Interviewer: What chemical problem does this site on the DUF4224 domain-containing protein pose? Here are the sequences.

Target: MKHFYNSKDVKELLGLGSLRTAQLRIQSLNEELKSKGYWIERGKIPITFFHEKYPYIEKKGAKEDDKTA

Starting antibody Fv: VH: EVQLLESGGGLVQPGGSLRLSCAASGFTVSDYIMSWVRQAPGKGLEWVSSINPDEGRTYYADSVKGRFTISRDNSKNTLYLQMNSLRAEDTAVYYCARGTPLSEGMGAALDVWGQGTTVTVSS VL: QAVLTQPASLSASPGASASLTCTLRSGLSVADEGIYWYQQKPGSPPQYLLRYQSESRKQQGSGVPSRFSGSKDASANAGILLISGLQSEDEADYYCMILLMPALVFGGGTKLTVL

Co-folded model of the target and the binder:
């Protein structure tokens, strides 16, 4: 069951030119979570929070996780 | 046939209020990103507000935050823009537009547009 | 500084090609942005033309002729709309847009005249 996007996921979802840019986007999002008192894990971002900040992106992992077959 | 029809534009004094409607046909508004985009006379396009599908999270341009409210009524398949504390710089044609969420970097943010409704804010 | 800069006007002859540019401000990279293009004729709403991220991540709007295409000029930090085989009906205002989520940010527009 997937609850986080990693930098490869973020690069793909946003169509970013490099993995480094995706890592910086995750870092920026995690700094916001940390400032709100949430636990963070480096190099990944909660799927729910990502979609709050990037509202026009279809949820990729959540759809796949909901399928039983 | 996919269509959007705006209404509710008119002449209003500064500080006044106005409610715009956007009736949708040919699709379900809660399945799409719905947006308002405005265009002042002789000027370019300016994004105003969007509402996401499903949960309906809302977003606003800084120029309208706290004054405008986007909403939808799924039973009437209609998008709304409540405009309060109107200013002269809000004078524009207001378009509603439909978009699809991006999937694998594919999708359209504003693929269907209405004809627009004119709002004039003048003393 | 504007987020997106477009030249105010451009002229080209029927049958020729026009190349419309959309330059991103410093601090943004065209490599990281999908560039949306819209056409607007006088008295009409805008119409979606296409989105260009890369050759594998691009989308043509419904009913938009293939003579409209997108590309990027990385050295100029710009998105490009190419219109080939210009027709008189291509005379219009053209807007580029990017998603600086949650905001949709438009360029100032280019008036294309077909002479």

Designer: Its helices and loops mix charged and nonpolar side chains, so a binder must cover greasy surfaces while finding partners for the polar groups it takes away from water. All the structures and outcomes we discuss are computed, and none is measured. Numbering is sequential along each chain, without an antibody scheme.

Interviewer: Round one is light-chain Met101Val, in CDR-L3. What does the methionine touch?

Designer: That is unclear, because the starting design has no reliable placement on the target. The mutation ranks lower. Its placement is uncertain too, so contacts offer no explanation.

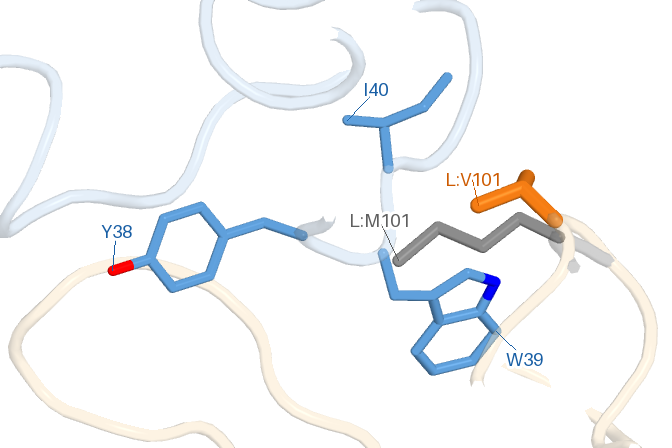
Light-chain Met101Val near target Tyr38, Trp39 and Ile40, with the old binder overlaid on the new pose, the old side chain gray, the new orange and target residues blue. Here and below, any dashes link polar atoms that lie close in one sampled model; the text goes by what most predictions agree on, which may be fewer bonds.

Interviewer: What about heavy-chain Ser103Asp, adding negative charge to CDR-H3?

Designer: It is predicted to be deleterious relative to the start. Neither version docks convincingly enough to show why.

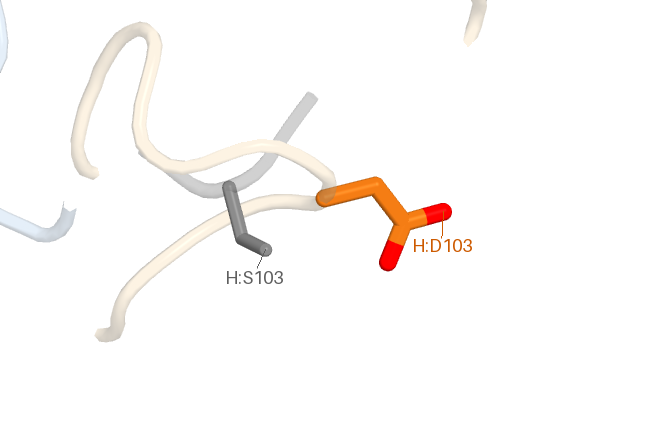
Heavy-chain Ser103Asp, with the old binder overlaid on the new pose and no target residue nearby.

Interviewer: And an aromatic ring in CDR-L3, with light-chain Met101Phe?

Designer: That ranks below the start, again without a trustworthy pose. Methionine's flexibility may suit this position better than a branch or a ring, but that is conjecture.

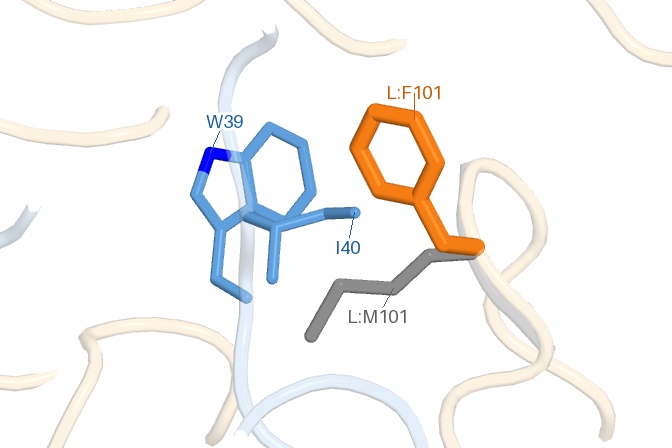
Light-chain Met101Phe near target Trp39 and Ile40, with the old binder overlaid on the new pose.

Interviewer: Heavy-chain Ser50Gly removes a hydroxyl from CDR-H2. What follows?

Designer: It is predicted to be damaging. The binding geometry remains unresolved, and the start is still the current lead.

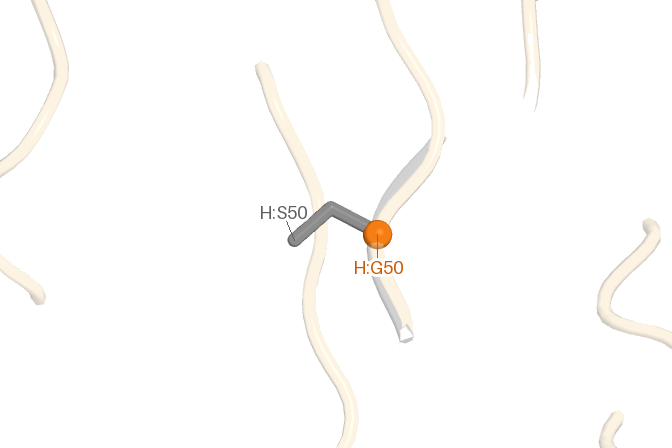
Heavy-chain Ser50Gly, with the old binder overlaid on the new pose and no target residue nearby.

Interviewer: How does light-chain Leu104Met, in CDR-L3, fare?

Designer: The leucine's partners are unknown. The mutation ranks far higher and becomes the current lead. A credible pose now appears, with the methionine against target Tyr56. An unbranched side chain may fit that ring more easily in this background.

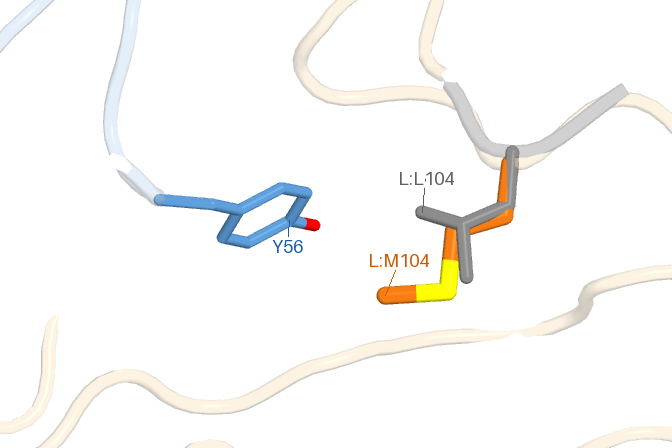
Light-chain Leu104Met with target Tyr56.

Interviewer: On that lead, what does heavy-chain Ser50Asp do?

Designer: The serine rests against target Tyr56 and hydrogen-bonds to it. Aspartate is predicted to be strongly deleterious, and the pose becomes uncertain. Burying a charge beside the ring is probably costly.

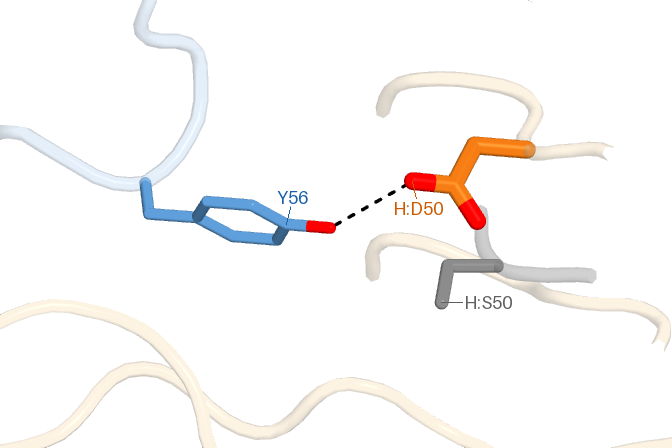
Heavy-chain Ser50Asp with target Tyr56.

Interviewer: And heavy-chain Ser50Trp, replacing that same partner of target Tyr56?

Designer: It ranks far lower, with no dependable pose. Tryptophan likely needs more room than this spot offers, so serine stays.

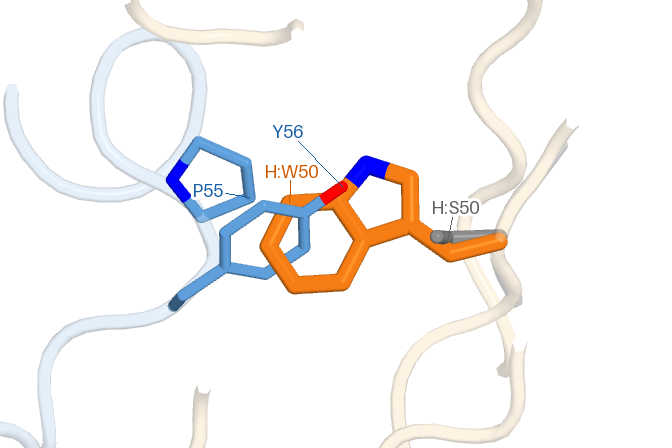
Heavy-chain Ser50Trp overlaid on the earlier pose, with target Pro55 and Tyr56.

Interviewer: Round eight is heavy-chain Asn52Thr, also in CDR-H2. What does the asparagine do?

Designer: It hydrogen-bonds to the backbone of target Pro55 and touches both Pro55 and Tyr56. Threonine is predicted to be beneficial and is carried forward. It keeps the packing but loses the hydrogen bond, and heavy-chain Arg57 loses its salt bridge to target Glu52. The compact side chain may fit better, though the contacts do not explain the gain.

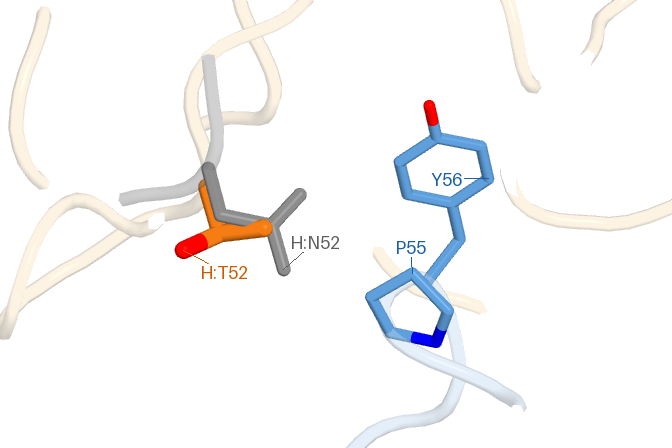
Heavy-chain Asn52Thr with target Pro55 and Tyr56.

Interviewer: What happens with light-chain Arg57Ser, in CDR-L2?

Designer: This arginine hydrogen-bonds to the backbone of target Glu12 and lies against Gly15. Serine ranks far below the current lead. It makes no lasting contact, presumably for lack of reach. Heavy-chain Glu55 also loses its salt bridge to target Lys59, and heavy-chain Pro101 comes away from target Glu58.

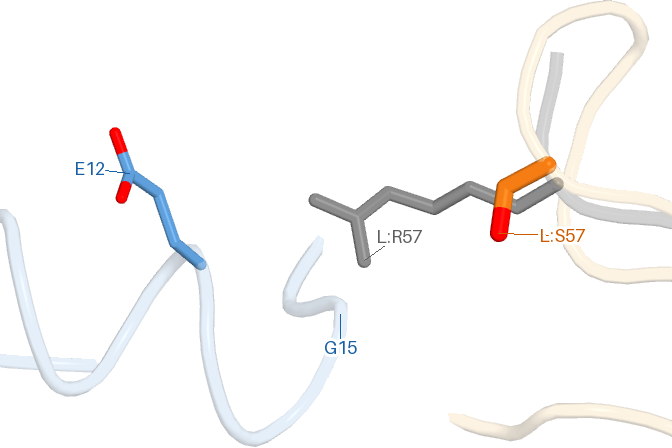
Light-chain Arg57Ser with target Glu12 and Gly15.

Interviewer: And light-chain Arg57Gly, starting from those same arginine contacts?

Designer: The mutation is predicted to be severely damaging. Glycine does not engage the target, and the same salt bridge goes. Both replacements suggest that arginine's length and hydrogen-bond donors secure this part of the interface, and it stays.

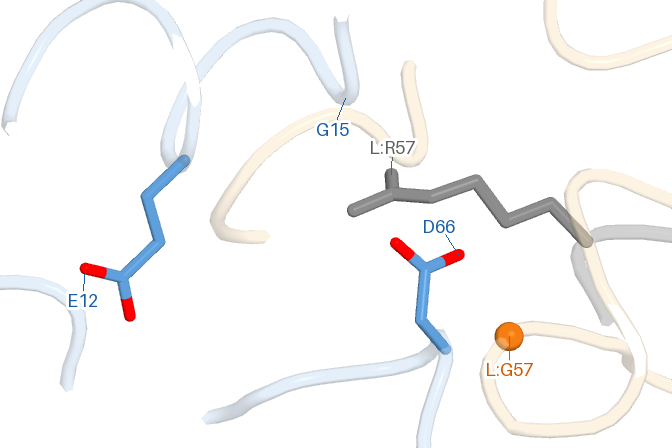
Light-chain Arg57Gly with target Glu12, Gly15 and Asp66.

Interviewer: How about heavy-chain Pro101Arg, in CDR-H3?

Designer: The proline sits against target Glu58. Arginine ranks higher and joins the current lead. It hydrogen-bonds to the backbone of target Pro55 and lies along Tyr56, Ile57 and Glu58. That reach seems to outweigh two lost contacts, heavy-chain Thr52 with target Tyr56 and heavy-chain Glu55 with target Lys59.

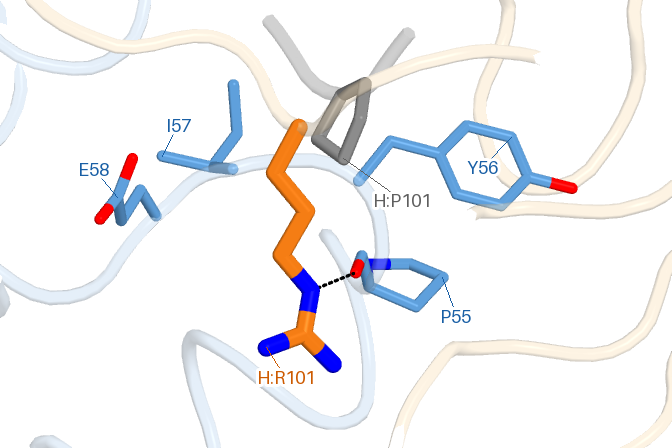
Heavy-chain Pro101Arg with target Pro55, Tyr56, Ile57 and Glu58.

Interviewer: Round twelve puts heavy-chain Ser50Gly into this background. How does it compare?

Designer: Here the serine hydrogen-bonds to target Tyr56. Glycine ranks far lower. It has no stable target contact, and the binder shifts. Heavy-chain Arg101 lets go of target Pro55 and Tyr56, while heavy-chain Leu102 loses its backbone pairing with Tyr56. Taken with aspartate and tryptophan, this suggests a need for a small, neutral side chain bearing a hydroxyl.

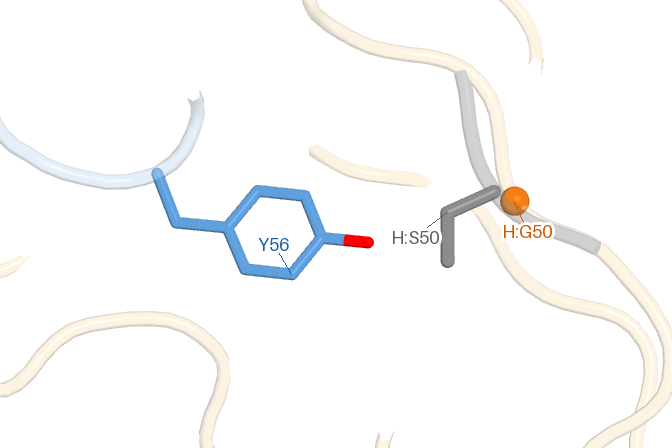
Heavy-chain Ser50Gly with target Tyr56.

Interviewer: What does heavy-chain Tyr59Glu do in CDR-H2?

Designer: The tyrosine leans on target Pro55. Glutamate is predicted to be highly deleterious, leaving the docking unresolved. Aromatic rings often stack well on proline, and a carboxylate is probably a poor substitute.

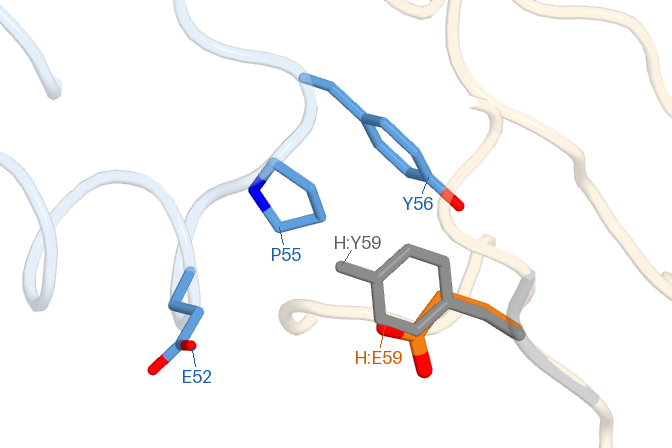
Heavy-chain Tyr59Glu overlaid on the earlier pose, with target Glu52, Pro55 and Tyr56.

Interviewer: And heavy-chain Tyr59Met, a nonpolar replacement against that proline?

Designer: It ranks far lower, so tyrosine stays. Methionine touches target Pro55 and Tyr56, heavy-chain Arg57 gains hydrogen bonds to the target backbone at His51 and Glu52, and light-chain Arg57 settles against target Glu12. However, heavy-chain Arg101 and Leu102 lose the same contacts as in round twelve. The ring may help align the binder, and contacts gained elsewhere need not compensate.

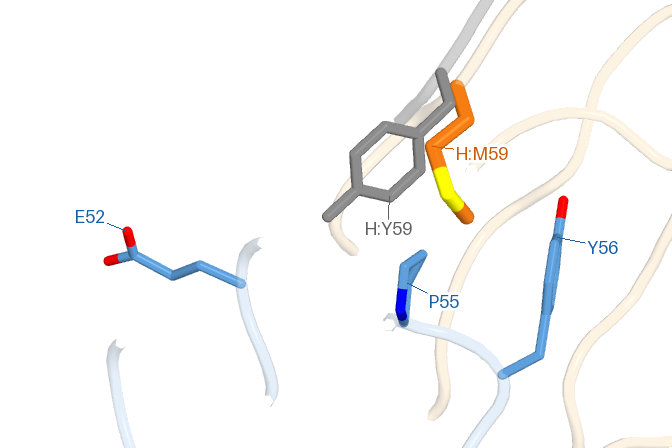
Heavy-chain Tyr59Met with target Glu52, Pro55 and Tyr56.

Interviewer: Next is light-chain Pro102Ser, in CDR-L3. What does this proline touch?

Designer: Its backbone hydrogen-bonds to target Tyr56. The mutation is predicted to be advantageous and enters the current lead. Serine keeps that bond, touches target Pro55 and pairs backbone to backbone with target Lys53, plausibly through the amide hydrogen that proline lacks. Light-chain Gln53 gains a hydrogen bond to the backbone of target Leu14, and light-chain Met101 meets target Lys53. In exchange, heavy-chain Leu102 loses its backbone bonds with target Tyr56 and Glu58 and its contact with Ile57.

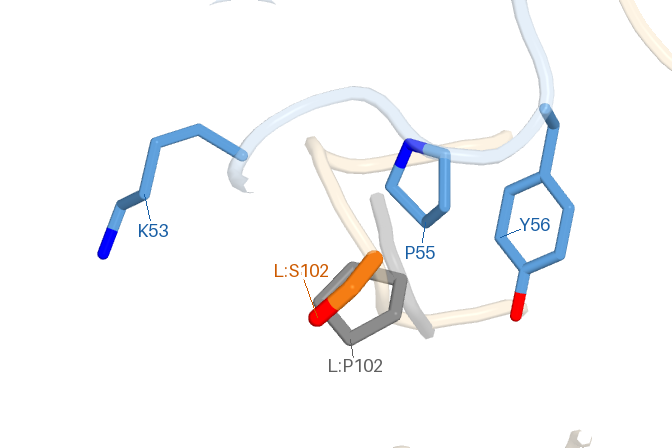
Light-chain Pro102Ser with target Lys53, Pro55 and Tyr56.

Interviewer: What about light-chain Met104Leu, restoring the starting residue?

Designer: The methionine lies against target Tyr56. The reversal is predicted to be neutral, and the current lead keeps methionine. Leucine touches the same tyrosine, so methionine's earlier advantage appears to depend on background, perhaps fading once other contacts hold the pose.

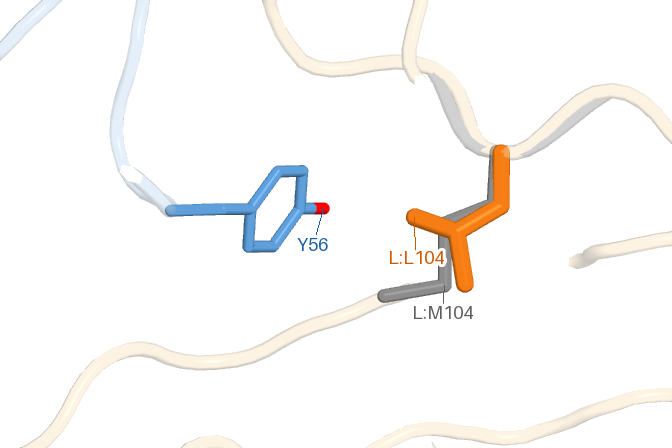
Light-chain Met104Leu with target Tyr56.

Interviewer: And heavy-chain Met106Gln, in CDR-H3?

Designer: This methionine has no persistent contact with the target. Glutamine is predicted to be tolerated, ranking about level, and the current lead is unchanged. It also stays clear of the target, which probably explains the indifference.

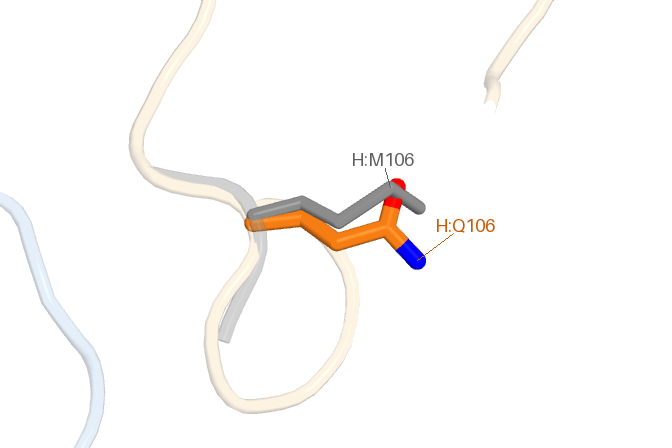
Heavy-chain Met106Gln, with no target residue close enough to show.

Interviewer: Which design ranks highest overall?

Designer: The one carrying light-chain Leu104Met and Pro102Ser with heavy-chain Asn52Thr and Pro101Arg. It ranks far higher than the start, and its interface is predicted with confidence.

Final design: VH: EVQLLESGGGLVQPGGSLRLSCAASGFTVSDYIMSWVRQAPGKGLEWVSSITPDEGRTYYADSVKGRFTISRDNSKNTLYLQMNSLRAEDTAVYYCARGTRLSEGMGAALDVWGQGTTVTVSS VL: QAVLTQPASLSASPGASASLTCTLRSGLSVADEGIYWYQQKPGSPPQYLLRYQSESRKQQGSGVPSRFSGSKDASANAGILLISGLQSEDEADYYCMILLMSAMVFGGGTKLTVL

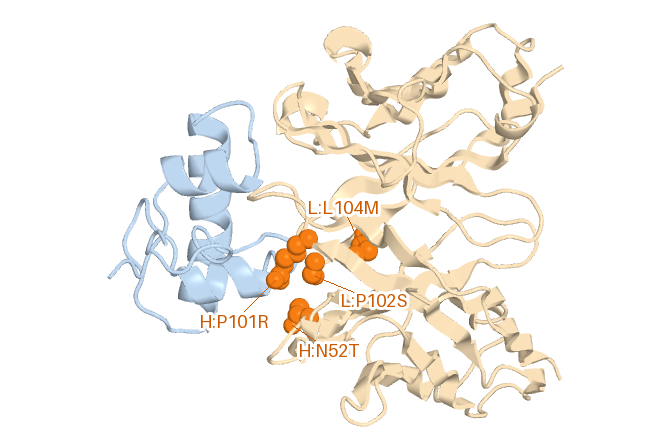
The whole final complex, with the target pale blue, the binder pale orange and side chains that differ from the start as orange spheres.

Interviewer: So what does this target want from a binder?

Designer: The predictions favor a close fit around target Pro55 and Tyr56. The tyrosine takes nonpolar contacts from heavy-chain Ile33 and Ala108 and light-chain Leu99 and Met104, where leucine also serves in the final background. Heavy-chain Ser50 supplies its small hydrogen-bonding partner. The proline is best met by the ring of heavy-chain Tyr59, and threonine is preferred to asparagine at heavy-chain position 52.

They also favor hydrogen bonds to the target's backbone: long arginines at heavy-chain 101 for target Pro55 and light-chain 57 for target Glu12, and the main chain of light-chain Ser102 for target Lys53. Light-chain Gln53 and Asp32 engage the target from Leu14 to Gly17, and heavy-chain Arg57 forms a salt bridge with target Glu52, although no round tests those three.

The predictions argue against charge, bulk or glycine at heavy-chain 50, removing the ring at heavy-chain 59, and shortening light-chain Arg57. On the starting design, they also disfavor valine or phenylalanine at light-chain 101 and aspartate at heavy-chain 103.